The target was the type II toxin-antitoxin system HicB family antitoxin from Enterobacteriaceae, possibly a single domain of it: MKHLKYKGYLGTVEPDFENNILHGNLAFIRDLVTFEAETLADLEREFKTSVDLYLQSCVEDGKEPDAPFKGVFNVRLDPELGTGKRSH

The starting design was an antibody Fv (chains numbered sequentially, with heavy and light residues prefixed H: and L: and target residues unprefixed): VH: QVQLVQSGAEVKKPGASVKVSCKASGYTFIAYSINWMRQAPGQGLEWMGWIQPHNGKATYADKFQGRVTFTLDTSISTAYMELSRLRSDDTAVYYCARPRSVMGGGTASAIWGQGTLVTVSS VL: DVVMTQSPLSLPVTLGQPASISCRSSQSLLDSKGYTFLHWYLQKPGQSPQLLIYEVSNRASGVPDRFSGSGSGTDFTLKISRVEAEDVGVYYCMQTTYSPSTFGQGTKLEIK

Structure prediction before any mutation:
């Protein structure tokens, strides 16, 4: 499955047919960042916004943003898990 | 410091409306959703819905659809909840809360306002 | 709506003893992406709810390690290894996997 891509981040796409909504989250990072929209075009826009807002909030909090891949070869690699729990 | 500060207690008559404010500070306001909950005296918590500040999109629990409206003033980092056609069983403490996750409307609420008591009586 | 059922509803405990609270959902809280959005809150007397555990087993910032969460699917447990006086209040489980988000009825923990 292809992911949405923006500024080195990947976004998932998951339909909810009952509610006619698309859900997504930033893939392969420990932090949870979610987004949703009613169309694929809007979902891509919400994904890019979620990345920009995540990076902005990291700067304001003095936090190093998680990154999905350092030296990425293919999407088969998992994000680094050695940082402990996601609730910093 | 991250905090949500709500408006003061209100006393209303049946049929009126109430508007509760929730002022955010210490974080990027548009980056996080705002959830609204309520708690009737001596009872449990009830989720009312949420709003995403960057796009103004709100989701309402079906029970409140048509009576509740979430609005924003992003220039002062403030969210509002307005409940109309009040009934005595709307007497409750109303809470705003921010999730731990960016945007995060379907995730755990971590930062809560202090609560606003709304009393509806004739 | 997903119904969340807590037991017990009243939990008197002796200081220093363990406590356990059960939360059961009317349907599985495991979503298609592998997330389980089951959370635990403590509401101390006169205060707003505070997040204790998010996503089944993760302690929120500043929460002591005597609190732990476990479970999967429809069955979840909050444990306190040694109850302290400051743990008095009402404990709620909450699910956010499905809209509307729903809470359990609450479990009132008291020191006897």
């Amino acid at each position: 499955m292809k992911h949405l891509k923006y500024k080195g981040y990947l976004g998932t796409v998951e339909p909810d047919f009952e509610n006619n909504i698309l859900h997504g989250n930033l893939a392969f990072i420990r932090d949870l960042v979610t987004f949703e929209a009613e169309t694929l075009a809007d979902l891509e826009r919400e994904f890019k916004t979620s990345v920009d807002l995540y990076l902005q909030s990291c700067v304001e909090d003095g936090k190093e943003p998680d990154a999905p891949f350092k030296g990425v070869f293919n999407v088969r690699l998992d994000p680094e898990l050695g940082t402990g729990k996601r609730s910093h | 410091q991250v905090q949500l500060v709500q408006s003061g207690a209100e006393v209303k008559k049946p049929g009126a409306s109430v508007k509760v404010s929730c002022k955010a500070s210490g974080y990027t306001f548009i980056a996080y959703s705002i959830n609204w909950m309520r708690q009737a005296p001596g009872q449990g918590l009830e989720w009312m819905g949420w709003i995403q500040p960057h796009n103004g999109k709100a989701t309402y629990a079906d029970k409140f659809q048509g009576r509740v409206t979430f609005t924003l003033d992003t220039s002062i980092s403030t969210a509002y909840m307005e409940l109309s056609r009040l009934r005595s069983d709307d007497t409750a403490v109303y809470y705003c809360a921010r999730p731990r996750s960016v945007m995060g409307g379907g995730t755990a609420s971590a930062i809560w306002g202090q609560g606003t008591l709304v009393t509806v009586s004739s | 709506d997903v119904v969340m059922t807590q037991s017990p509803l009243s939990l008197p405990v002796t200081l220093g003893q363990p406590a356990s609270i059960s939360c059961r959902s009317s349907q599985s809280l495991l979503d298609s992406k592998g997330y389980t959005f089951l959370h635990w809150y403590l509401q101390k007397p006169g205060q707003s709810p505070q997040l204790l555990i998010y996503e089944v087993s993760n302690r929120a910032s500043g929460v002591p390690d005597r609190f732990s969460g476990s479970g999967s699917g429809t069955d979840f447990t909050l444990k306190i290894s040694r109850v302290e006086a400051e743990d008095v209040g009402v404990y709620y489980c909450m699910q956010t996997t499905y809209s509307p988000s729903t809470f359990g009825q609450g479990t009132k923990l008291e020191i006897k």

All structures and outcomes here were predicted by a model, and none was verified by experiment.

Trial 1 combined H:W50Y, H:R100S, H:S101Y and L:Y54N, and underperformed the starting design in silico. H:Tyr50 hydrogen-bonded to the target's Glu36, against which the tryptophan had packed. In CDR-H3, H:Tyr101 still lay against Leu32 but lacked the serine's hydrogen bond to that residue's backbone. The other two positions had no steady target contact before or after, and no single mutation could be blamed.

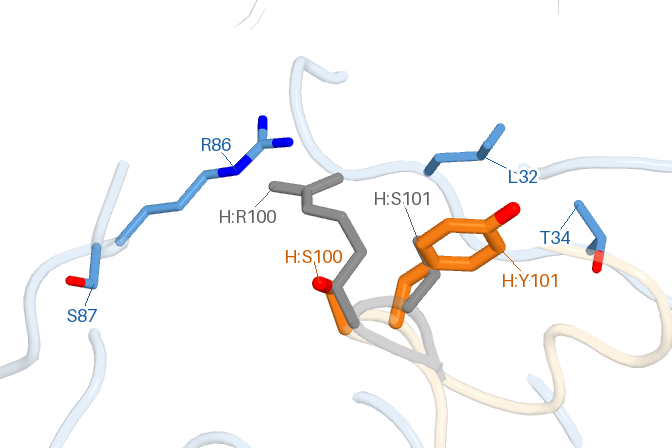
H:S101Y and H:R100S near Leu32 and Thr34, with old side chains in gray, new ones in orange and target residues in blue. Here and below, any dashes link polar atoms that lie close in one sampled model; the text counts only contacts that most of the models share.

In trial 2, the CDR-L1 mutation L:Y35W was computed to be unfavorable. Both rings rested on Leu32, so the larger indole found no new partner, and its extra bulk may have been awkward to accommodate.

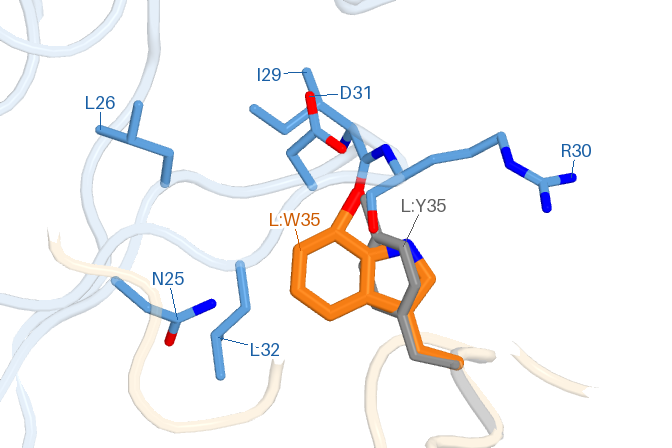
L:Y35W near target Asn25 and Leu32, with the old binder laid onto the new pose.

Trial 3 introduced H:S101R, H:V102N, L:K33N and L:Y35N, and the predicted effect was negative. H:Arg101 formed salt bridges with Asp31 and Asp61, and both new light-chain asparagines hydrogen-bonded to Asn25. However, H:Val102 had sat against Val33, Leu53 and Tyr54, whereas H:Asn102 reached only Leu32 and Val33. Placing an amide at this hydrophobic site plausibly cost more than the polar contacts returned.

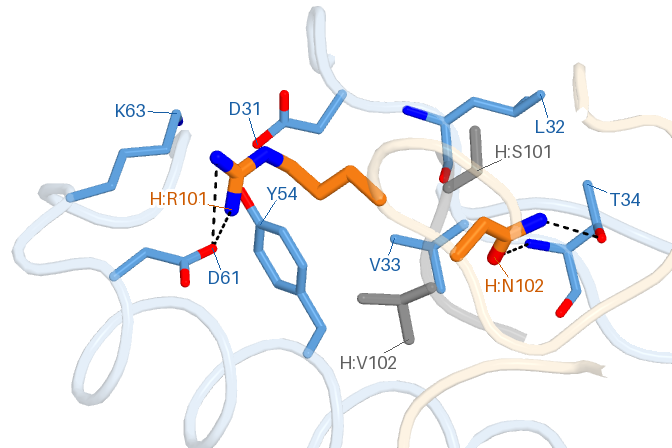
H:V102N and H:S101R with target Asp31, Leu32, Val33, Tyr54 and Asp61.

With H:M103W in trial 4, the modelled interface deteriorated. The flexible methionine of CDR-H3 had fitted against Phe35 and Ser50. The tryptophan lay instead against Asp31, Tyr54, Cys58 and Lys63 in a shifted pose, and H:Val102 parted from Leu53. The rigid ring probably did not fit the methionine's site.

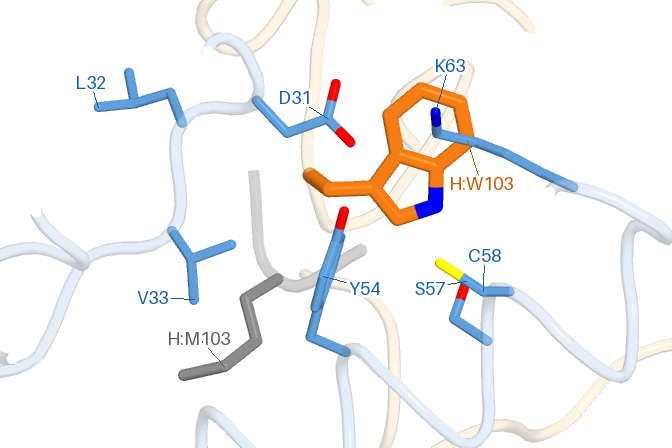
H:M103W with target Asp31, Tyr54, Cys58 and Lys63, the old binder superposed on the new pose.

Trial 5, H:Y27G, was computed to be strongly unfavorable. This CDR-H1 tyrosine had only grazed Glu60, yet without it the complex could not be modelled reliably. The ring may have supported the loop's shape, which glycine would loosen.

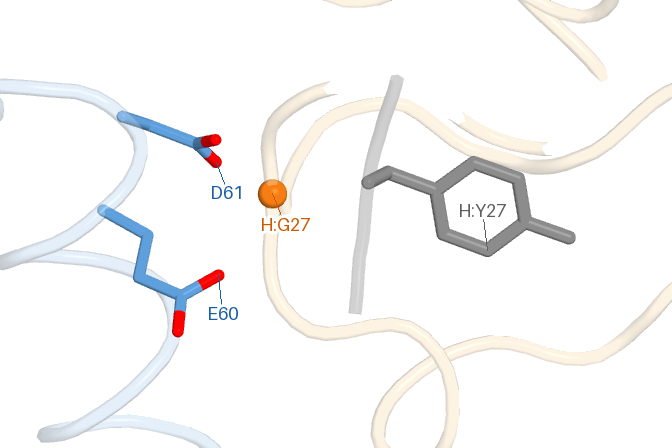
H:Y27G near target Glu60 and Asp61.

Trial 6 combined H:G105Y, L:K33N and L:Y35N, outperformed the starting design in silico, and became the best design so far. Where H:Gly105 had scarcely reached Thr34, the tyrosine covered His23, Thr34, Phe35 and Glu36 on the target's strands, with a backbone hydrogen bond to Thr34. L:Asn33 traded the lysine's bond to Asn25 for one to Thr12 and packed against Glu14, while L:Asn35 made only glancing contact. The broad aromatic contact was a likely contributor, although it was not tested alone.

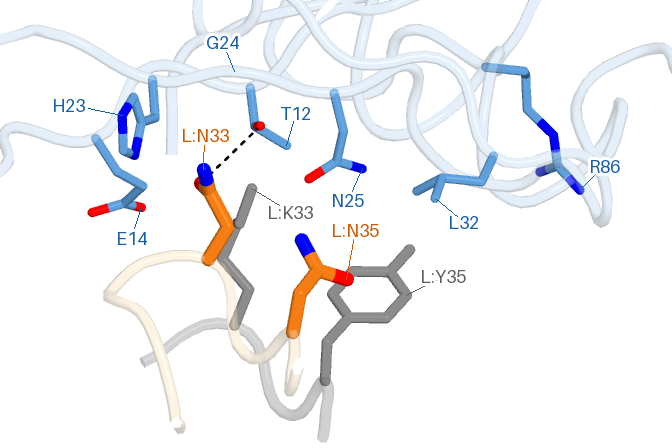
L:K33N and L:Y35N with target Thr12, Glu14, Asn25 and Leu32.

Trial 7 added H:A58P, H:M103Y and H:Y105R to that design, and the result was predicted to bind far more weakly. The contacts did not explain this: H:Arg105 formed salt bridges with Asp16 and Glu36, and H:Tyr103 kept most of the methionine's packing while bonding to Glu46. The cost of burying polar groups was one possible cause, as was strain in CDR-H2 from H:Pro58, which had no steady target contact.

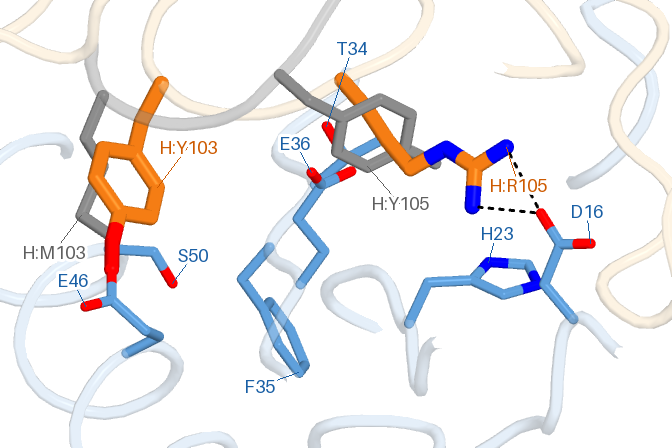
H:M103Y and H:Y105R with target Asp16, His23, Phe35, Glu36 and Glu46.

In trial 8, L:Q27Y was computed to be about neutral and was not kept. The CDR-L1 glutamine had no lasting contact with the target, and the tyrosine merely brushed Glu18, as would suit a peripheral position.

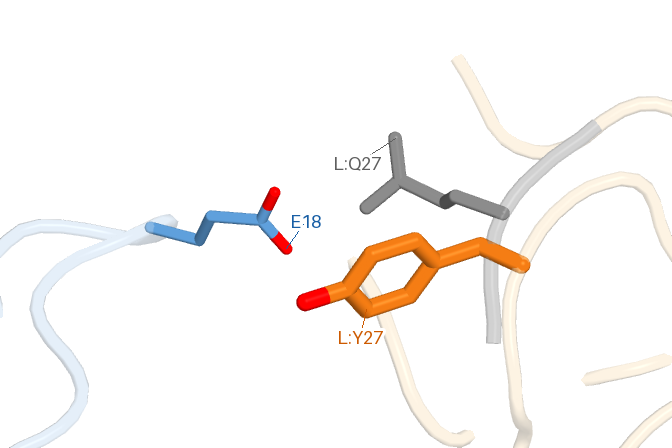
L:Q27Y beside target Glu18.

Trial 9 brought together H:G26V, H:Y32I and L:N33L, and the modelled interface deteriorated. L:Leu33 lay against Glu14, His23 and Gly24 but could not replace the asparagine's hydrogen bond to Thr12. H:Ile32 met Ser57, while H:Val26 found no steady partner. The pose shifted, separating H:Ile30 from Leu53 and loosening CDR-H2 at Glu46, so local packing seemed to come at the expense of overall fit.

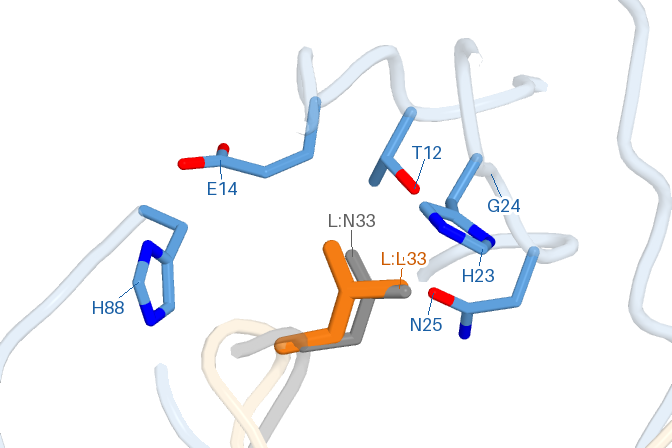
L:N33L with target Thr12, Glu14, His23 and Gly24, the old binder overlaid on the new pose.

For H:Y32K, in trial 10, the predicted effect was strongly negative. The CDR-H1 tyrosine had only skimmed Ser57 and Asp61 on the target's helix, whereas the lysine made a hydrogen bond to the first and a salt bridge with the second. Elsewhere, H:Met103 left Thr49 and H:Tyr105 left Phe35. Exposed charge pairs compete with water, and this one may have been poor compensation for a ring that supported the binder's loops.

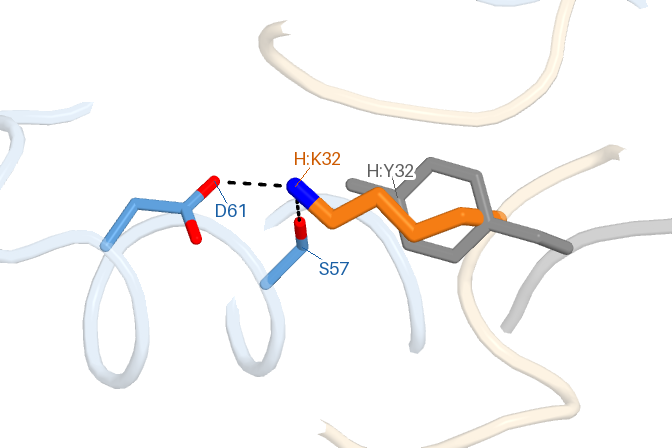
H:Y32K with target Ser57 and Asp61.

Trial 11, L:N35S, underperformed the best design so far in silico. The asparagine's faint contacts with Asn25 and Leu32 disappeared with the shorter serine. H:Asn55 also lost its bond to Glu46 and H:Tyr105 its contact with Phe35, while H:Val102 regained Leu53. These scattered changes offered no clear cause.

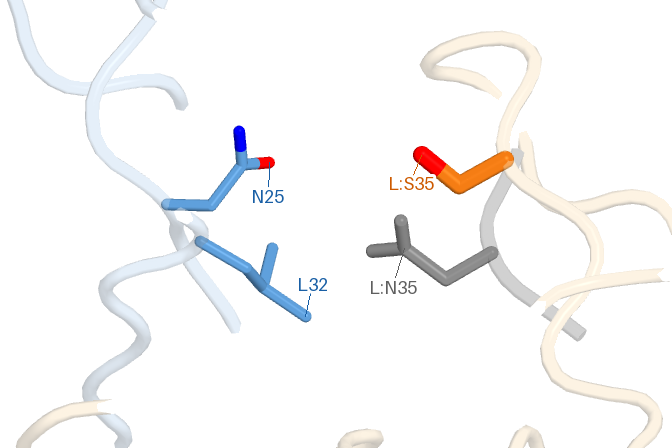
L:N35S near target Asn25 and Leu32.

The H:Y32W variant of trial 12 was predicted to bind more weakly. The tryptophan pressed against Ser57 and H:Val102 gained a backbone bond with Thr34, but H:His54 and H:Asn55 lost contacts with Glu46, and H:Ser101 its bond to Leu32. Together with the isoleucine and lysine variants, this suggested that tyrosine's particular shape mattered more than closer contact with the helix.

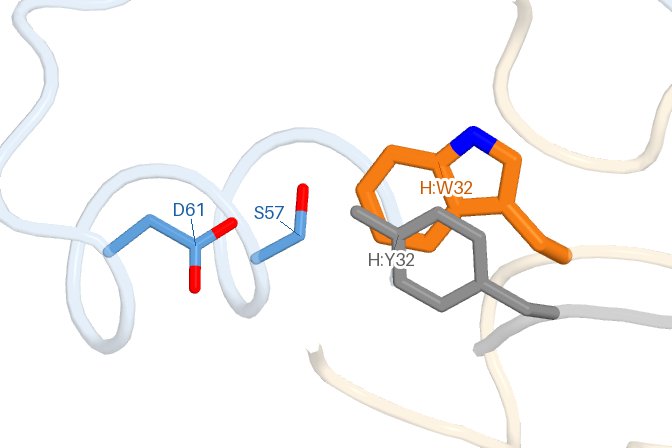
H:Y32W with target Ser57 and Asp61.

In trial 13, L:S32E was computed to be unfavorable. The serine had rested against Glu14, and the glutamate did likewise, bringing two negative charges close together. Repulsion was the simplest explanation, although H:Val102 also exchanged Val33 for Leu53.

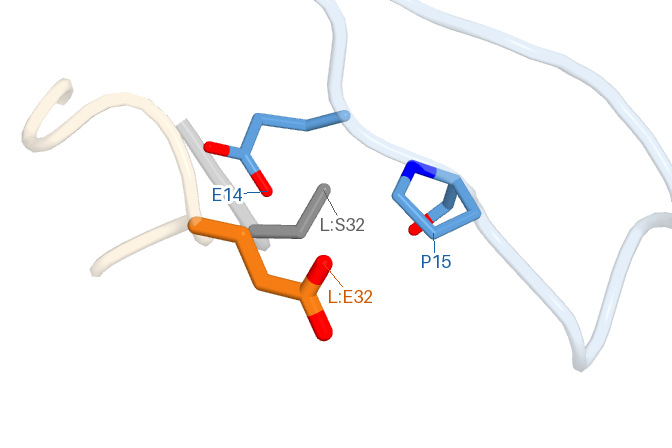
L:S32E beside target Glu14 and Pro15.

Trial 14 combined H:M103Y, H:T107L and L:N33Y, and underperformed by a wide margin in silico. H:Met103 had nestled between Phe35 and the helix, H:Thr107 had touched Leu32, and L:Asn33 had bonded to Thr12. No dependable pose emerged for the variant, so crowding by the three larger side chains remained a conjecture.

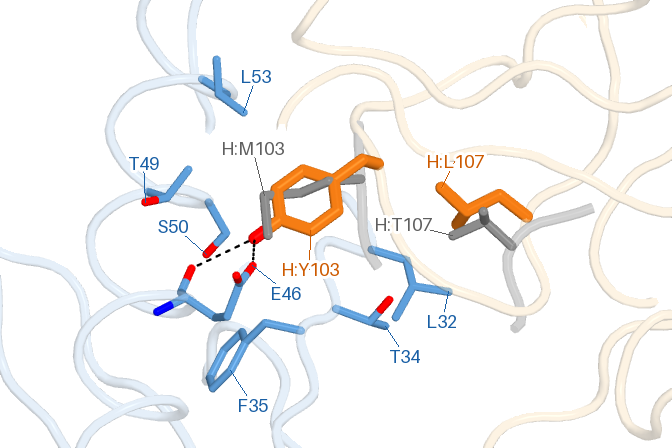
H:M103Y and H:T107L with target Leu32, Phe35, Thr49, Ser50 and Leu53.

With H:V102A in trial 15, the predicted effect was severely negative. The valine had packed against Val33 and Tyr54, and with alanine the binder could no longer be placed with confidence. So large a response to removing two methyl groups suggested that the valine was a hydrophobic anchor between strand and helix.

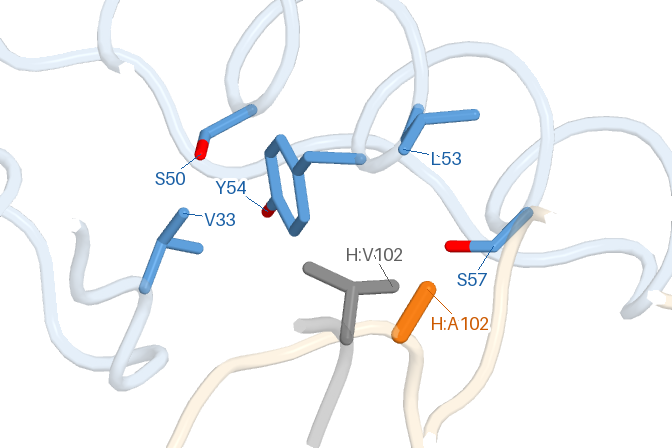
H:V102A with target Val33, Leu53 and Tyr54.

With H:S101G in trial 16, the modelled interface improved, and the mutation was carried forward. Glycine gave up the serine's hydrogen bond to the Leu32 backbone, but the neighboring H:Val102 gained a backbone-to-backbone bond with Thr34 and recovered Leu53. Its small size and flexibility probably let CDR-H3 settle against the strand. The contacts of H:Asn55 with Glu46 and H:Tyr105 with Phe35 were lost here too, so neither appeared essential.

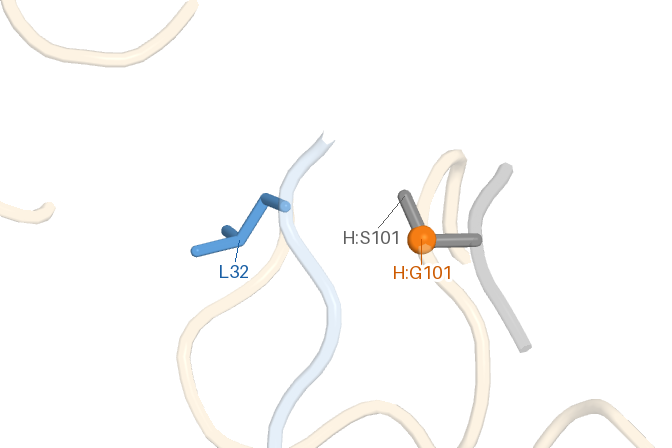
H:S101G beside target Leu32.

Trial 17 added H:I34L, H:P53V, H:A110D and L:T96S; the design was predicted to bind more tightly, and all four were kept. None of these positions touched the target steadily before or after. Elsewhere, H:Gln52 bonded to Glu36, H:Arg100 met Leu32, and H:Tyr105 switched a hydrogen bond from His23 to Asp16, while H:Val102 left Leu53 and H:Met103 left Thr49. The benefit was presumably indirect, through loop positioning, and could not be assigned to one mutation.

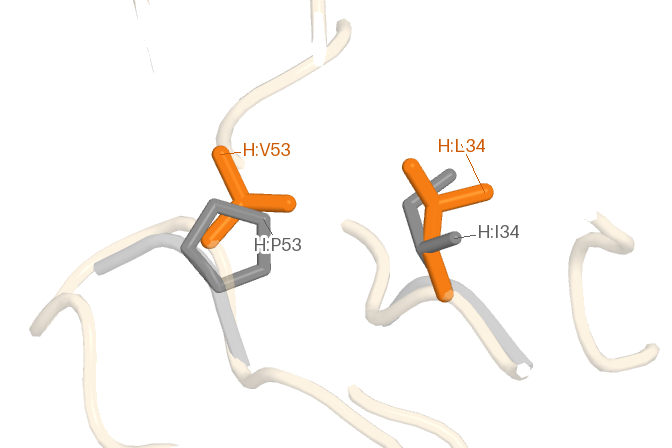
H:I34L and H:P53V, with no target residue near enough to be drawn.

The design from trial 17 was the best overall and far outperformed the starting design in silico. It carried the mutations of trials 6, 16 and 17: VH: QVQLVQSGAEVKKPGASVKVSCKASGYTFIAYSLNWMRQAPGQGLEWMGWIQVHNGKATYADKFQGRVTFTLDTSISTAYMELSRLRSDDTAVYYCARPRGVMGYGTASDIWGQGTLVTVSS VL: DVVMTQSPLSLPVTLGQPASISCRSSQSLLDSNGNTFLHWYLQKPGQSPQLLIYEVSNRASGVPDRFSGSGSGTDFTLKISRVEAEDVGVYYCMQSTYSPSTFGQGTKLEIK

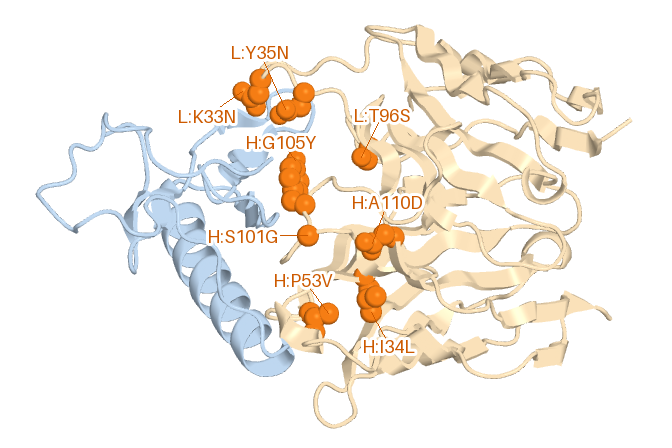
The final complex, with the target in pale blue, the binder in pale orange and side chains that differ from the start as orange spheres.

Against this target, the predictions favored an interface centered on CDR-H3, with backbone hydrogen bonds to Leu32 and Thr34. The preferred residues were a small, flexible H:Gly101, a branched hydrophobic H:Val102 against Val33 and Tyr54, a pliable H:Met103 against Phe35, Ser50 and Leu53, and an aromatic H:Tyr105 across Ile21, His23 and Glu36. Around this core, H:Thr28, H:Ile30, H:Ala31 and H:His54 lined the helix, while H:Trp50, H:Gln52 and H:Lys57 engaged Glu36 and Glu38. Small, neutral polar residues, L:Ser32 and L:Asn33, suited the acidic patch at Glu14 and Glu18.

The predictions disfavored designs with a smaller or polar replacement for H:Val102, a ring in place of H:Met103, a negative charge facing Glu14, or substitutions at H:Tyr27 and H:Tyr32, lightly though these two touched the target. Added salt bridges did not rescue such designs, and the modelled interface appeared to depend more on loop shape and close fit than on extra charge pairs.